# Shaping a minibinder for a Cro/C1-type helix-turn-helix protein

The target is a Cro/C1-type helix-turn-helix DNA-binding protein from Bacteroidota, or possibly one domain of it.

Target sequence: MFLANTVSKMKDIEEIEPTNIAKALGINHSRYIAKLNNPEEFKFKHIQGLANLLNIDIQIIIDVIKKELAQVKKKAR

The site lies in the target's C-terminal half, across a few helices and their connecting loops. The binder is a helical minibinder of 82 residues.

Starting sequence: MKYTEEEILKALDRADEAAAELFKRRKGGEKEEDEEYIEIISEFKEALEIIENAAKDNGLSEEKKQYFKHALEYAKVRVENQ

Structure prediction before any mutation:
């Protein structure tokens, strides 16, 4: 429940969930960290797996990514 | 059912790959008039049409329709928010 209000960027997940998510998703740790910093690089299957691991609705993750990408667009202007 | 489940899953993979490639190329300064860029957009649109039909196909379980609905939304988020 706190993820939507606590997480404003995908990389914040590292501070909230200390589980080895990269291993669970079958992704190299370095690649996983890169995707947290560039969330548009996550494939849909990866964000579905992430939602399952965190036991949350995938819509929450989609919303976080959408907000993050929208903020980047406004800032870069 | 307009498309088989196999066709829909393949369309999901194509849309996912196309969206990722479009974003990577924009980040690298790729121009929208480039032939490869235009081809990827066309492939993305074709895949999205299949996924959109799947998201409302009563021949699929509600769980599968919801899965494809989320996939469609995510693909749009990646491309529309360039």
């Amino acid at each position: 429940m706190f993820l939507a209000n606590t997480v404003s960027k995908m990389k914040d997940i590292e501070e909230i969930e200390p589980t080895n998510i990269a291993k669970a998703l079958g992704i190299n740790h370095s690649r996983y960290i890169a995707k947290l910093n560039n969330p548009e690089e996550f494939k849909f299957k990866h964000i579905q797996g992430l939602a399952n691991l965190l036991n949350i609705d995938i819509q929450i993750i989609i919303d976080v990514i959408k907000k993050e990408l929208a903020q980047v667009k406004k800032k870069a202007r | 059912m307009k498309y088989t489940e196999e066709e829909i899953l393949k369309a999901l993979d194509r849309a996912d790959e196309a969206a990722a490639e479009l974003f990577k190329r924009r980040k690298g300064g790729e121009k929208e008039e480039d032939e490869e860029y235009i081809e990827i957009i066309s492939e993305f649109k074709e895949a999205l049409e299949i996924i959109e039909n799947a998201a409302k196909d009563n021949g699929l379980s509600e769980e599968k329709k919801q899965y494809f609905k989320h996939a469609l939304e995510y693909a749009k988020v990646r491309v529309e928010n360039q």

Nothing here is measured: the structures are modelled, and each mutation's effect is inferred from the predicted interface. Every step mutates the best design so far, called the template, and is compared with it. Residues are the binder's unless marked as the target's.

## Helices 1 and 3

Step 1. Would A20K/Y74F likely compromise the binder's hold on the target?

Prediction: Unlikely; the hold probably tightens. In helix 3, Y74 hydrogen-bonds to the backbone of target P39 and F42. F74 gives up those bonds and a contact with target I62, but stays against target F42, F44, I47 and I65, hydrophobic surroundings that plausibly suit phenylalanine. In helix 1, K20 reaches target E41, where alanine had no steady partner. Either mutation could explain the gain, and both enter the template.

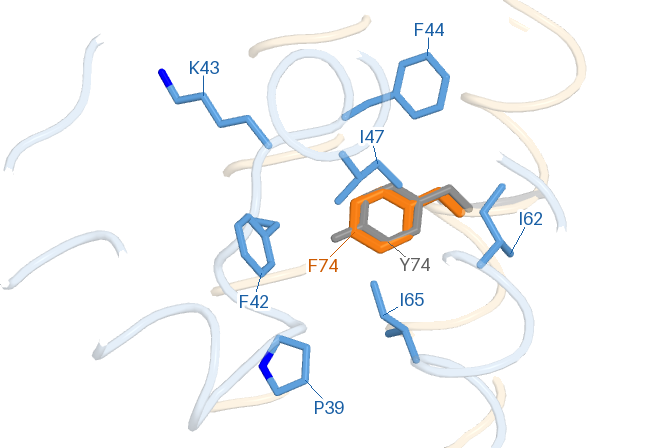
Y74F near target F42, F44, I47 and I65, with the old side chain gray, the new one orange and target residues blue. These views use one predicted model apiece and draw its polar contacts as dashes; the discussion ignores those that don't recur across predictions.

Step 2. Tighter or looser binding after Y67Q/H70V/F74L?

Prediction: Much looser, with no reliable placement of the binder. Three rings in helix 3 disappear together, all of which rest on target F44, with H70 also covering target I58 and I62. The replacements probably fill this surface poorly, though no single one can be blamed.

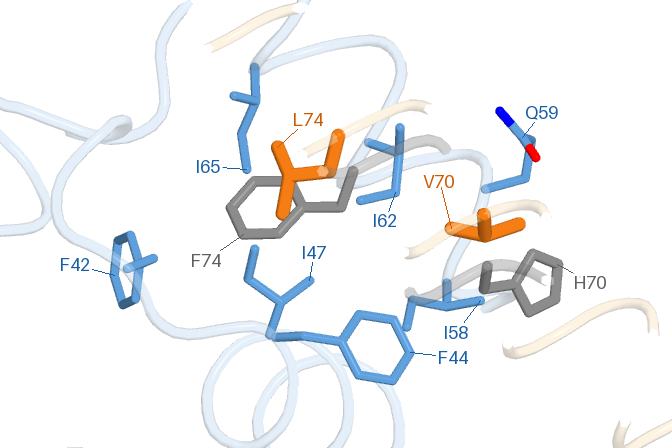
F74L and H70V with target F44, I47, I58 and I62.

Step 3. Does the Y67H/E73D/V77L variant still hold onto the target as well as before?

Prediction: No, it holds on less well. H67 keeps target F44 but loses target Q48, and L77 adds target L69 to valine's partners. D73, a carbon shorter than glutamate, loses both the hydrogen bond to target Q59 and the packing on target I62, so lost reach may contribute.

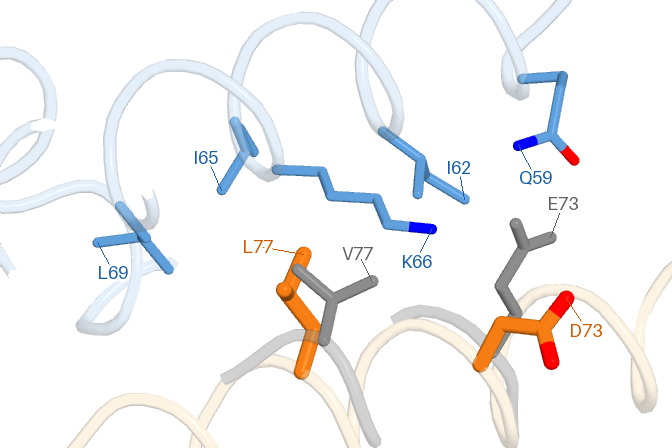
V77L and E73D near target Q59, I62, I65, K66 and L69.

Step 4. Does F74Y/R78E bring about stronger binding than the template's?

Prediction: No, binding weakens sharply, and the model cannot settle on a pose. R78, in helix 3, lies against target E40 and hydrogen-bonds to the backbone of target F42. Glutamate cannot donate that bond and would bring negative charge near target E40. Since the starting design docks with Y74, R78E is the likelier cause.

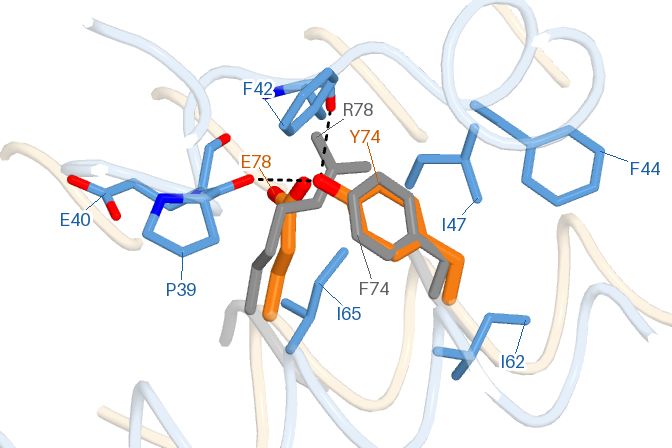
F74Y and R78E beside target P39, E40, F42 and F44.

Step 5. Does binding rise after D16Y/F74Y?

Prediction: No, it falls steeply. D16, in helix 1, sits against target K43 and hydrogen-bonds to the backbone of target F44, whereas Y16 finds no lasting partner. Y74 recovers its backbone bonds, but K20 and R78 lose their contacts. A small acid seems suited to position 16, although the two mutations are not separated.

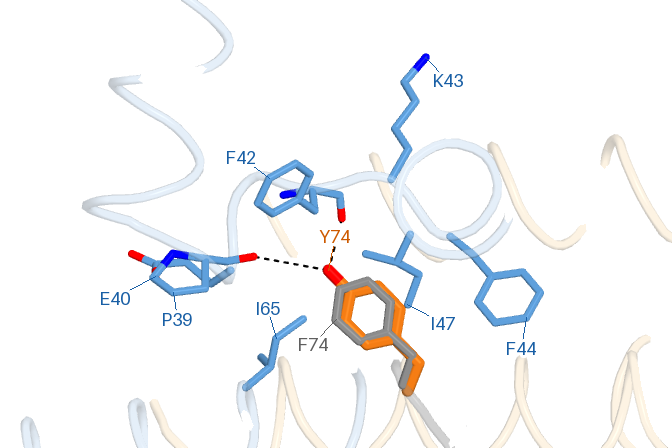
F74Y among target P39, F42, F44, I47 and I65.

Step 6. Is the F23I/E73N/R78E variant a stronger or weaker binder than the template?

Prediction: Far weaker, and its position on the target is uncertain. The mutations remove the F23 ring from target E40 and L69, shorten the side chain that reaches target Q59, and reverse the charge at position 78. R78E recurs from step 4, which adds suspicion without isolating it.

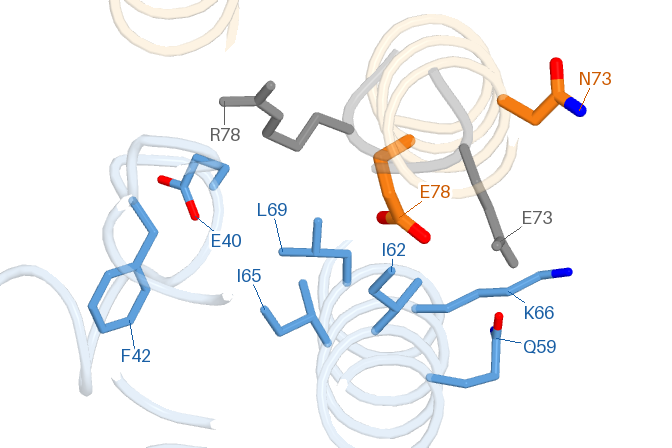
R78E and E73N, laid onto the template's pose, near target E40, F42, Q59 and I62.

## Around target F44

Step 7. Would Y67L likely compromise the hold?

Prediction: Unlikely; the hold probably stays about the same. Leucine loses tyrosine's contact with target Q48 but still leans on target F44. A nonpolar contact appears sufficient here, with no need for a ring. The template keeps Y67.

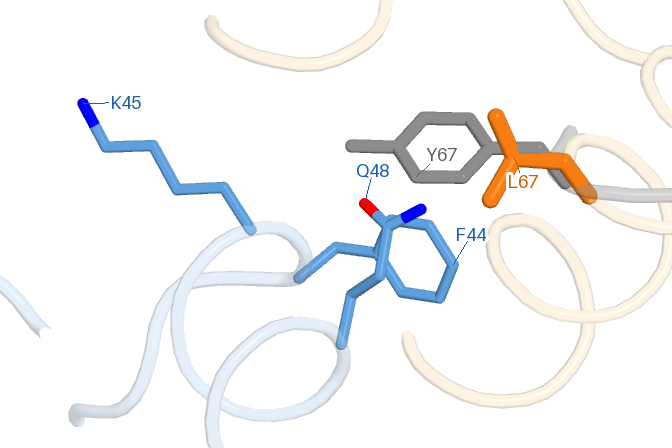
Y67L beside target F44, K45 and Q48.

Step 8. Tighter or looser binding after D16S/H70A/F74L?

Prediction: Much looser, with no dependable docking. D16 loses its charge beside target K43, and the rings at 70 and 74 give way to smaller groups. As in step 2, stripping both rings probably leaves the hydrophobic patch underfilled, though D16S may contribute.

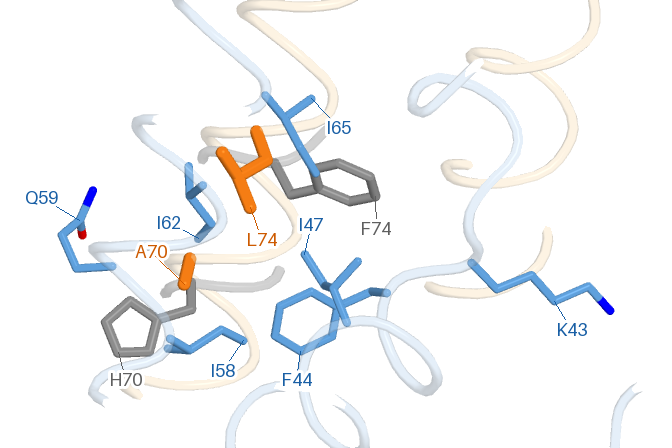
F74L and H70A, laid onto the template's pose, near target F44, I47, I58 and I62.

Step 9. Does the A71L/V77A variant hold on as well as before?

Prediction: No, it holds on less well. L71 reaches only target F44, as alanine already does. A77 gains a backbone hydrogen bond to target K73 but gives up valine's packing on target I65 and K66. That lost cover, or crowding at 71, may outweigh the new salt bridges from E17 to target K43 and from E73 to target K66.

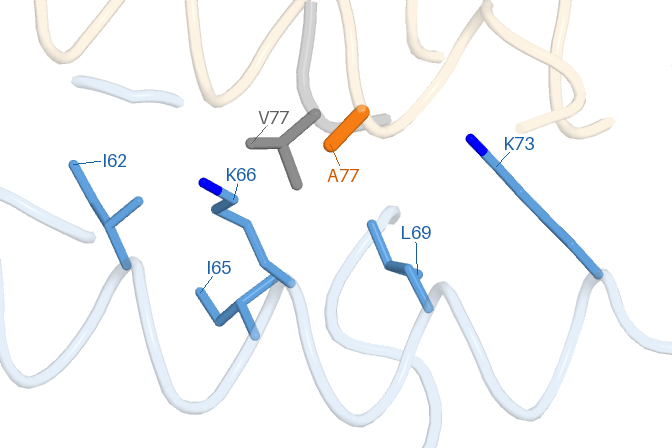
V77A near target I65, K66, L69 and K73.

## The binder's loops

Step 10. Does N81D bring about stronger binding than the template's?

Prediction: Yes, stronger binding results. Near the binder's C-terminus, N81 rests on target L69, while D81 only grazes target K73. However, F23 now packs against that lysine, and V77 and E80 form backbone hydrogen bonds with it. The added negative charge may help this end settle by the target's lysine-rich helix. N81D joins the template.

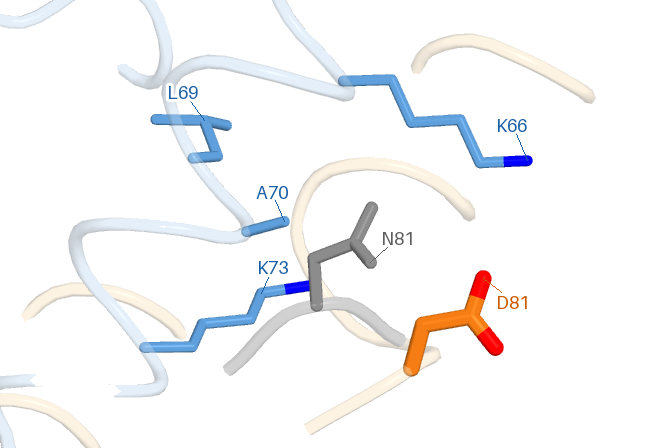
N81D near target K66, L69 and K73.

Step 11. Does binding rise after K31F?

Prediction: No, it stays about flat. Neither lysine nor phenylalanine at this loop position keeps a contact with the target, so the new ring has no evident partner. The template is unchanged.

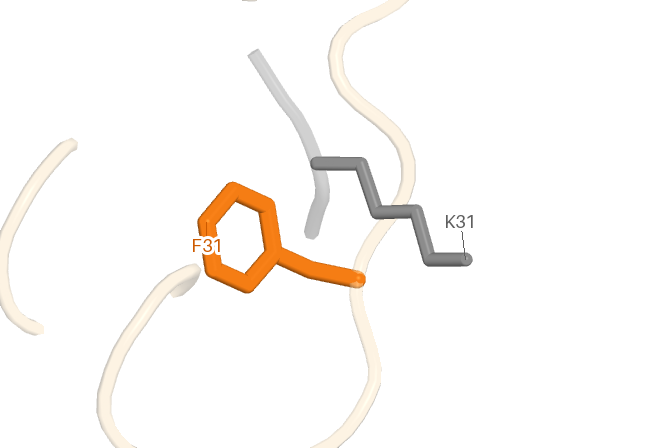
K31F, with the old binder laid onto the new pose and no target residue close enough to draw.

## The face of helix 3

Step 12. Is the A71V/E73D variant a stronger or weaker binder than the template?

Prediction: Far weaker. V71 still meets target F44. D73 keeps the bond to target Q59 this time and gains a salt bridge with target K66, but loses its packing on target I62, as in step 3. The contacts hardly explain so large a drop; that lost packing and valine's poorer fit to a helix are both candidates.

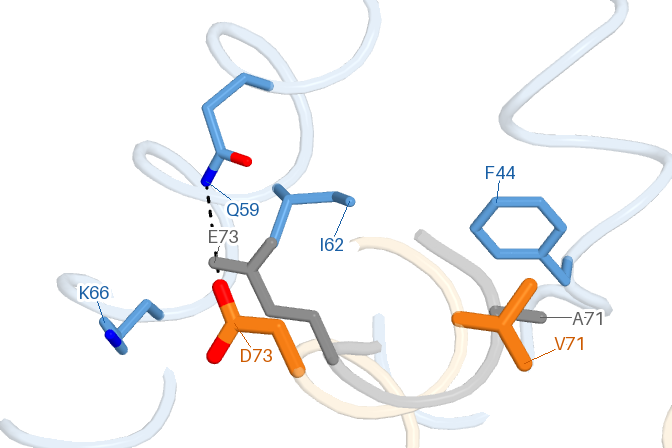
E73D and A71V with target F44, Q59, I62 and K66.

Step 13. Would E43D/V77I likely compromise the hold?

Prediction: Unlikely; it probably stays much the same. Position 43, in helix 2, has no steady target contact either way. I77 covers target I65 and K66 as valine does, though the backbone bond to target K73 disappears. Isoleucine seems an acceptable substitute, but neither mutation is kept from this step.

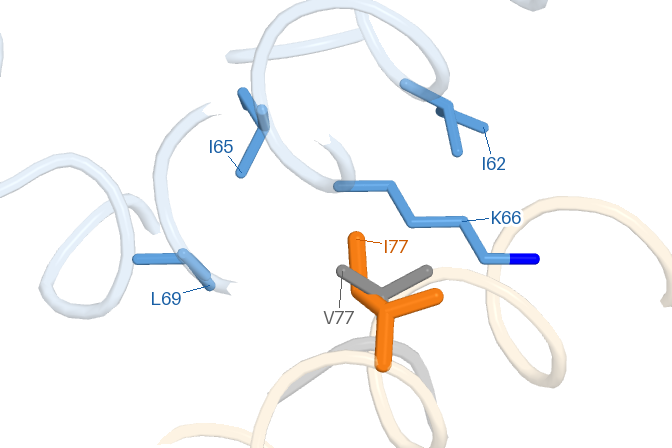
V77I beside target I62, I65, K66 and L69.

Step 14. Tighter or looser binding after H70Q/A71I?

Prediction: Much looser. Q70 leaves target F44 and hydrogen-bonds to target D57 and Q59, while I71 remains on target F44. The binder shifts, pulling K20 off target E41 and F23 off target L69 and V72. Losing the ring or adding bulk at 71 may disturb the fit more than the new bonds can repay.

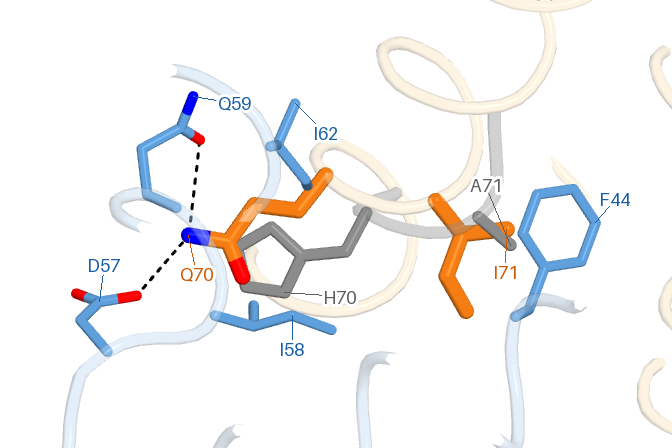
H70Q and A71I near target F44, D57, I58, Q59 and I62.

Step 15. Does the Y67L/R78Q variant hold on as well as before?

Prediction: No, it holds on far less well. L67 keeps both of tyrosine's partners here. Q78 preserves the hydrogen bonds to the backbone of target E40 and F42, but loses arginine's charge and its packing on target E40. Because Y67L alone changes little in step 7, R78Q is the probable cause, suggesting that hydrogen bonds alone are not enough.

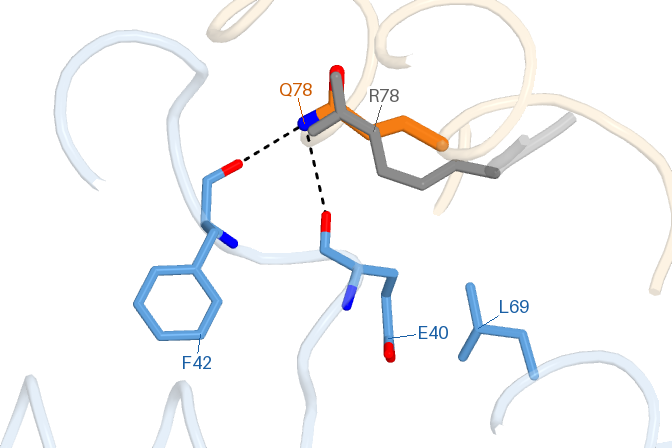
R78Q beside target E40, F42 and L69.

## Helix 1 and the rim

Step 16. Does F23L bring about stronger binding than the template's?

Prediction: No, binding weakens. F23 spans target E40, L69, V72 and K73, whereas leucine retains only target E40. K20's contact and the backbone bonds to target K73 also go. The larger ring seems to tie the two sides of the site together.

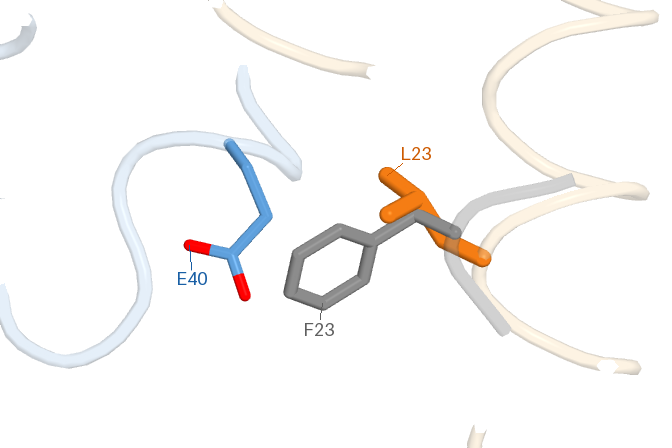
F23L near target E40, with the old binder laid onto the new pose.

Step 17. Does binding rise after K20E/Y67V?

Prediction: No, it stays roughly flat. V67 keeps target F44 and loses target Q48. E20 lies against target E40 and E41 despite the like charge, while K24 forms a salt bridge with target E41 that may compensate. A positive charge at 20 appears dispensable, and the template stands.

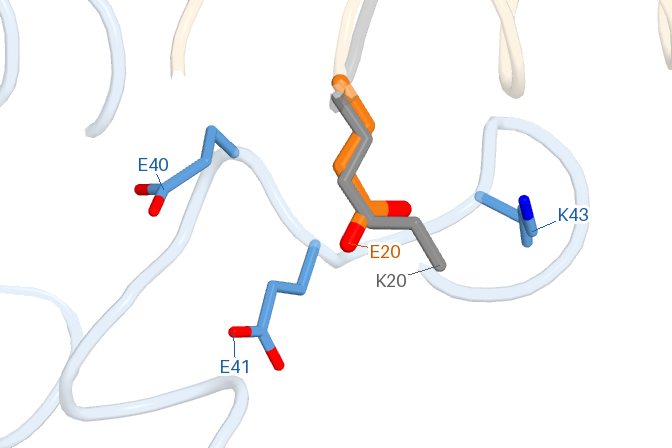
K20E near target E40, E41 and K43.

Step 18. Is the E21Q/R26V/V77I variant a stronger or weaker binder than the template?

Prediction: Stronger. Position 21 stays out of contact, V26 brushes target K73 and A76, and I77 keeps valine's contacts. The clearest change is at the unmutated K27, which gains a hydrogen bond to target N38 and a salt bridge with target E40. Removing R26 may also ease repulsion from the target's lysines. Step 13 hints that V77I does little itself, but the credit remains unassigned. All three mutations enter the template.

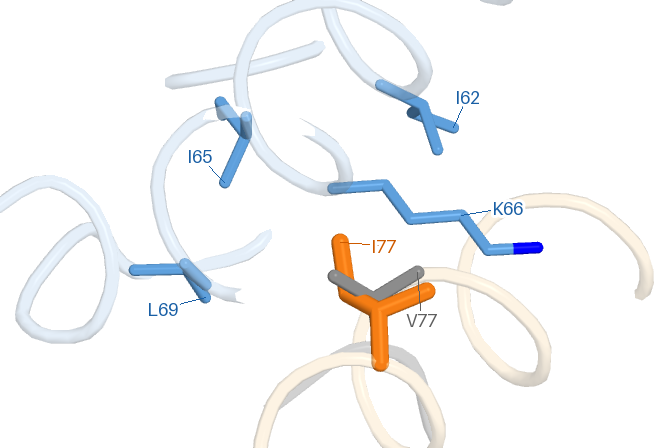
V77I with target I62, I65, K66 and L69.

Step 19. Would L9G/K24R/K31F likely compromise the hold?

Prediction: Unlikely; it probably stays about the same. Position 9 remains out of contact. R24 gains a salt bridge with target E41 and F31 reaches target R77, while K20 comes near the like-charged target K35. These peripheral changes may be minor or may cancel, and none is kept.

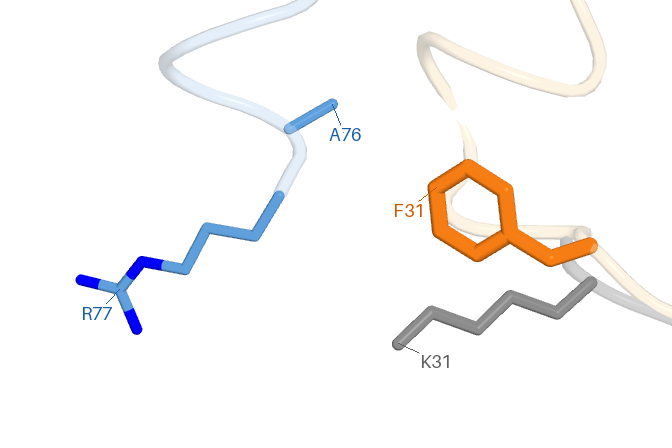
K31F beside target A76 and R77.

## The whole interface

The best design comes from step 18 and carries A20K/E21Q/R26V/Y74F/V77I/N81D. Its modelled interface is confident, and it is predicted to bind far better than the starting design.

Final sequence: MKYTEEEILKALDRADEAAKQLFKRVKGGEKEEDEEYIEIISEFKEALEIIENAAKDNGLSEEKKQYFKHALEFAKIRVEDQ

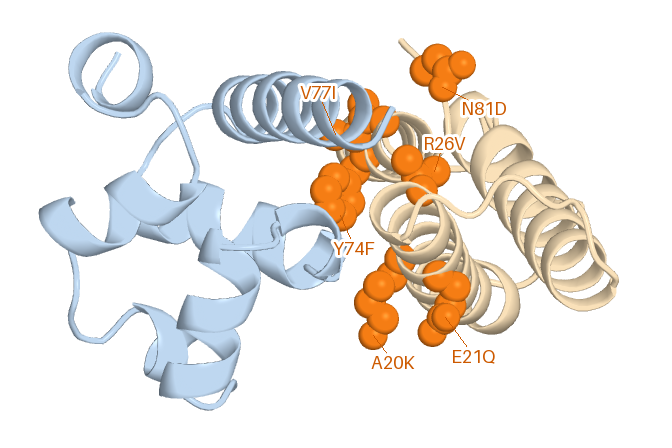
The final complex, with the target pale blue, the binder pale orange and the side chains that differ from the start as orange spheres.

The predictions favor a helix 3 that covers the hydrophobic patch of target F42, F44, I47, I58, I62 and I65. That means rings at H70 and F74, a small A71, and valine or isoleucine at 77, although the evidence comes mostly from combined mutations. Position 67 accepts tyrosine, leucine or valine. From helix 1, the F23 ring bridges target E40 and the target's C-terminal helix.

Around this core, the predictions favor D16 by target K43, the full length of E73 across target Q59 and I62, R78 and K27 by target E40, and D81 near target K73. Positions 20 and 31 appear tolerant. The changes to avoid are shrinking F23, removing the rings at 70 and 74, enlarging A71, shortening E73, and taking the charge from D16 or R78. Extra hydrogen bonds or salt bridges do not appear to make up for lost packing.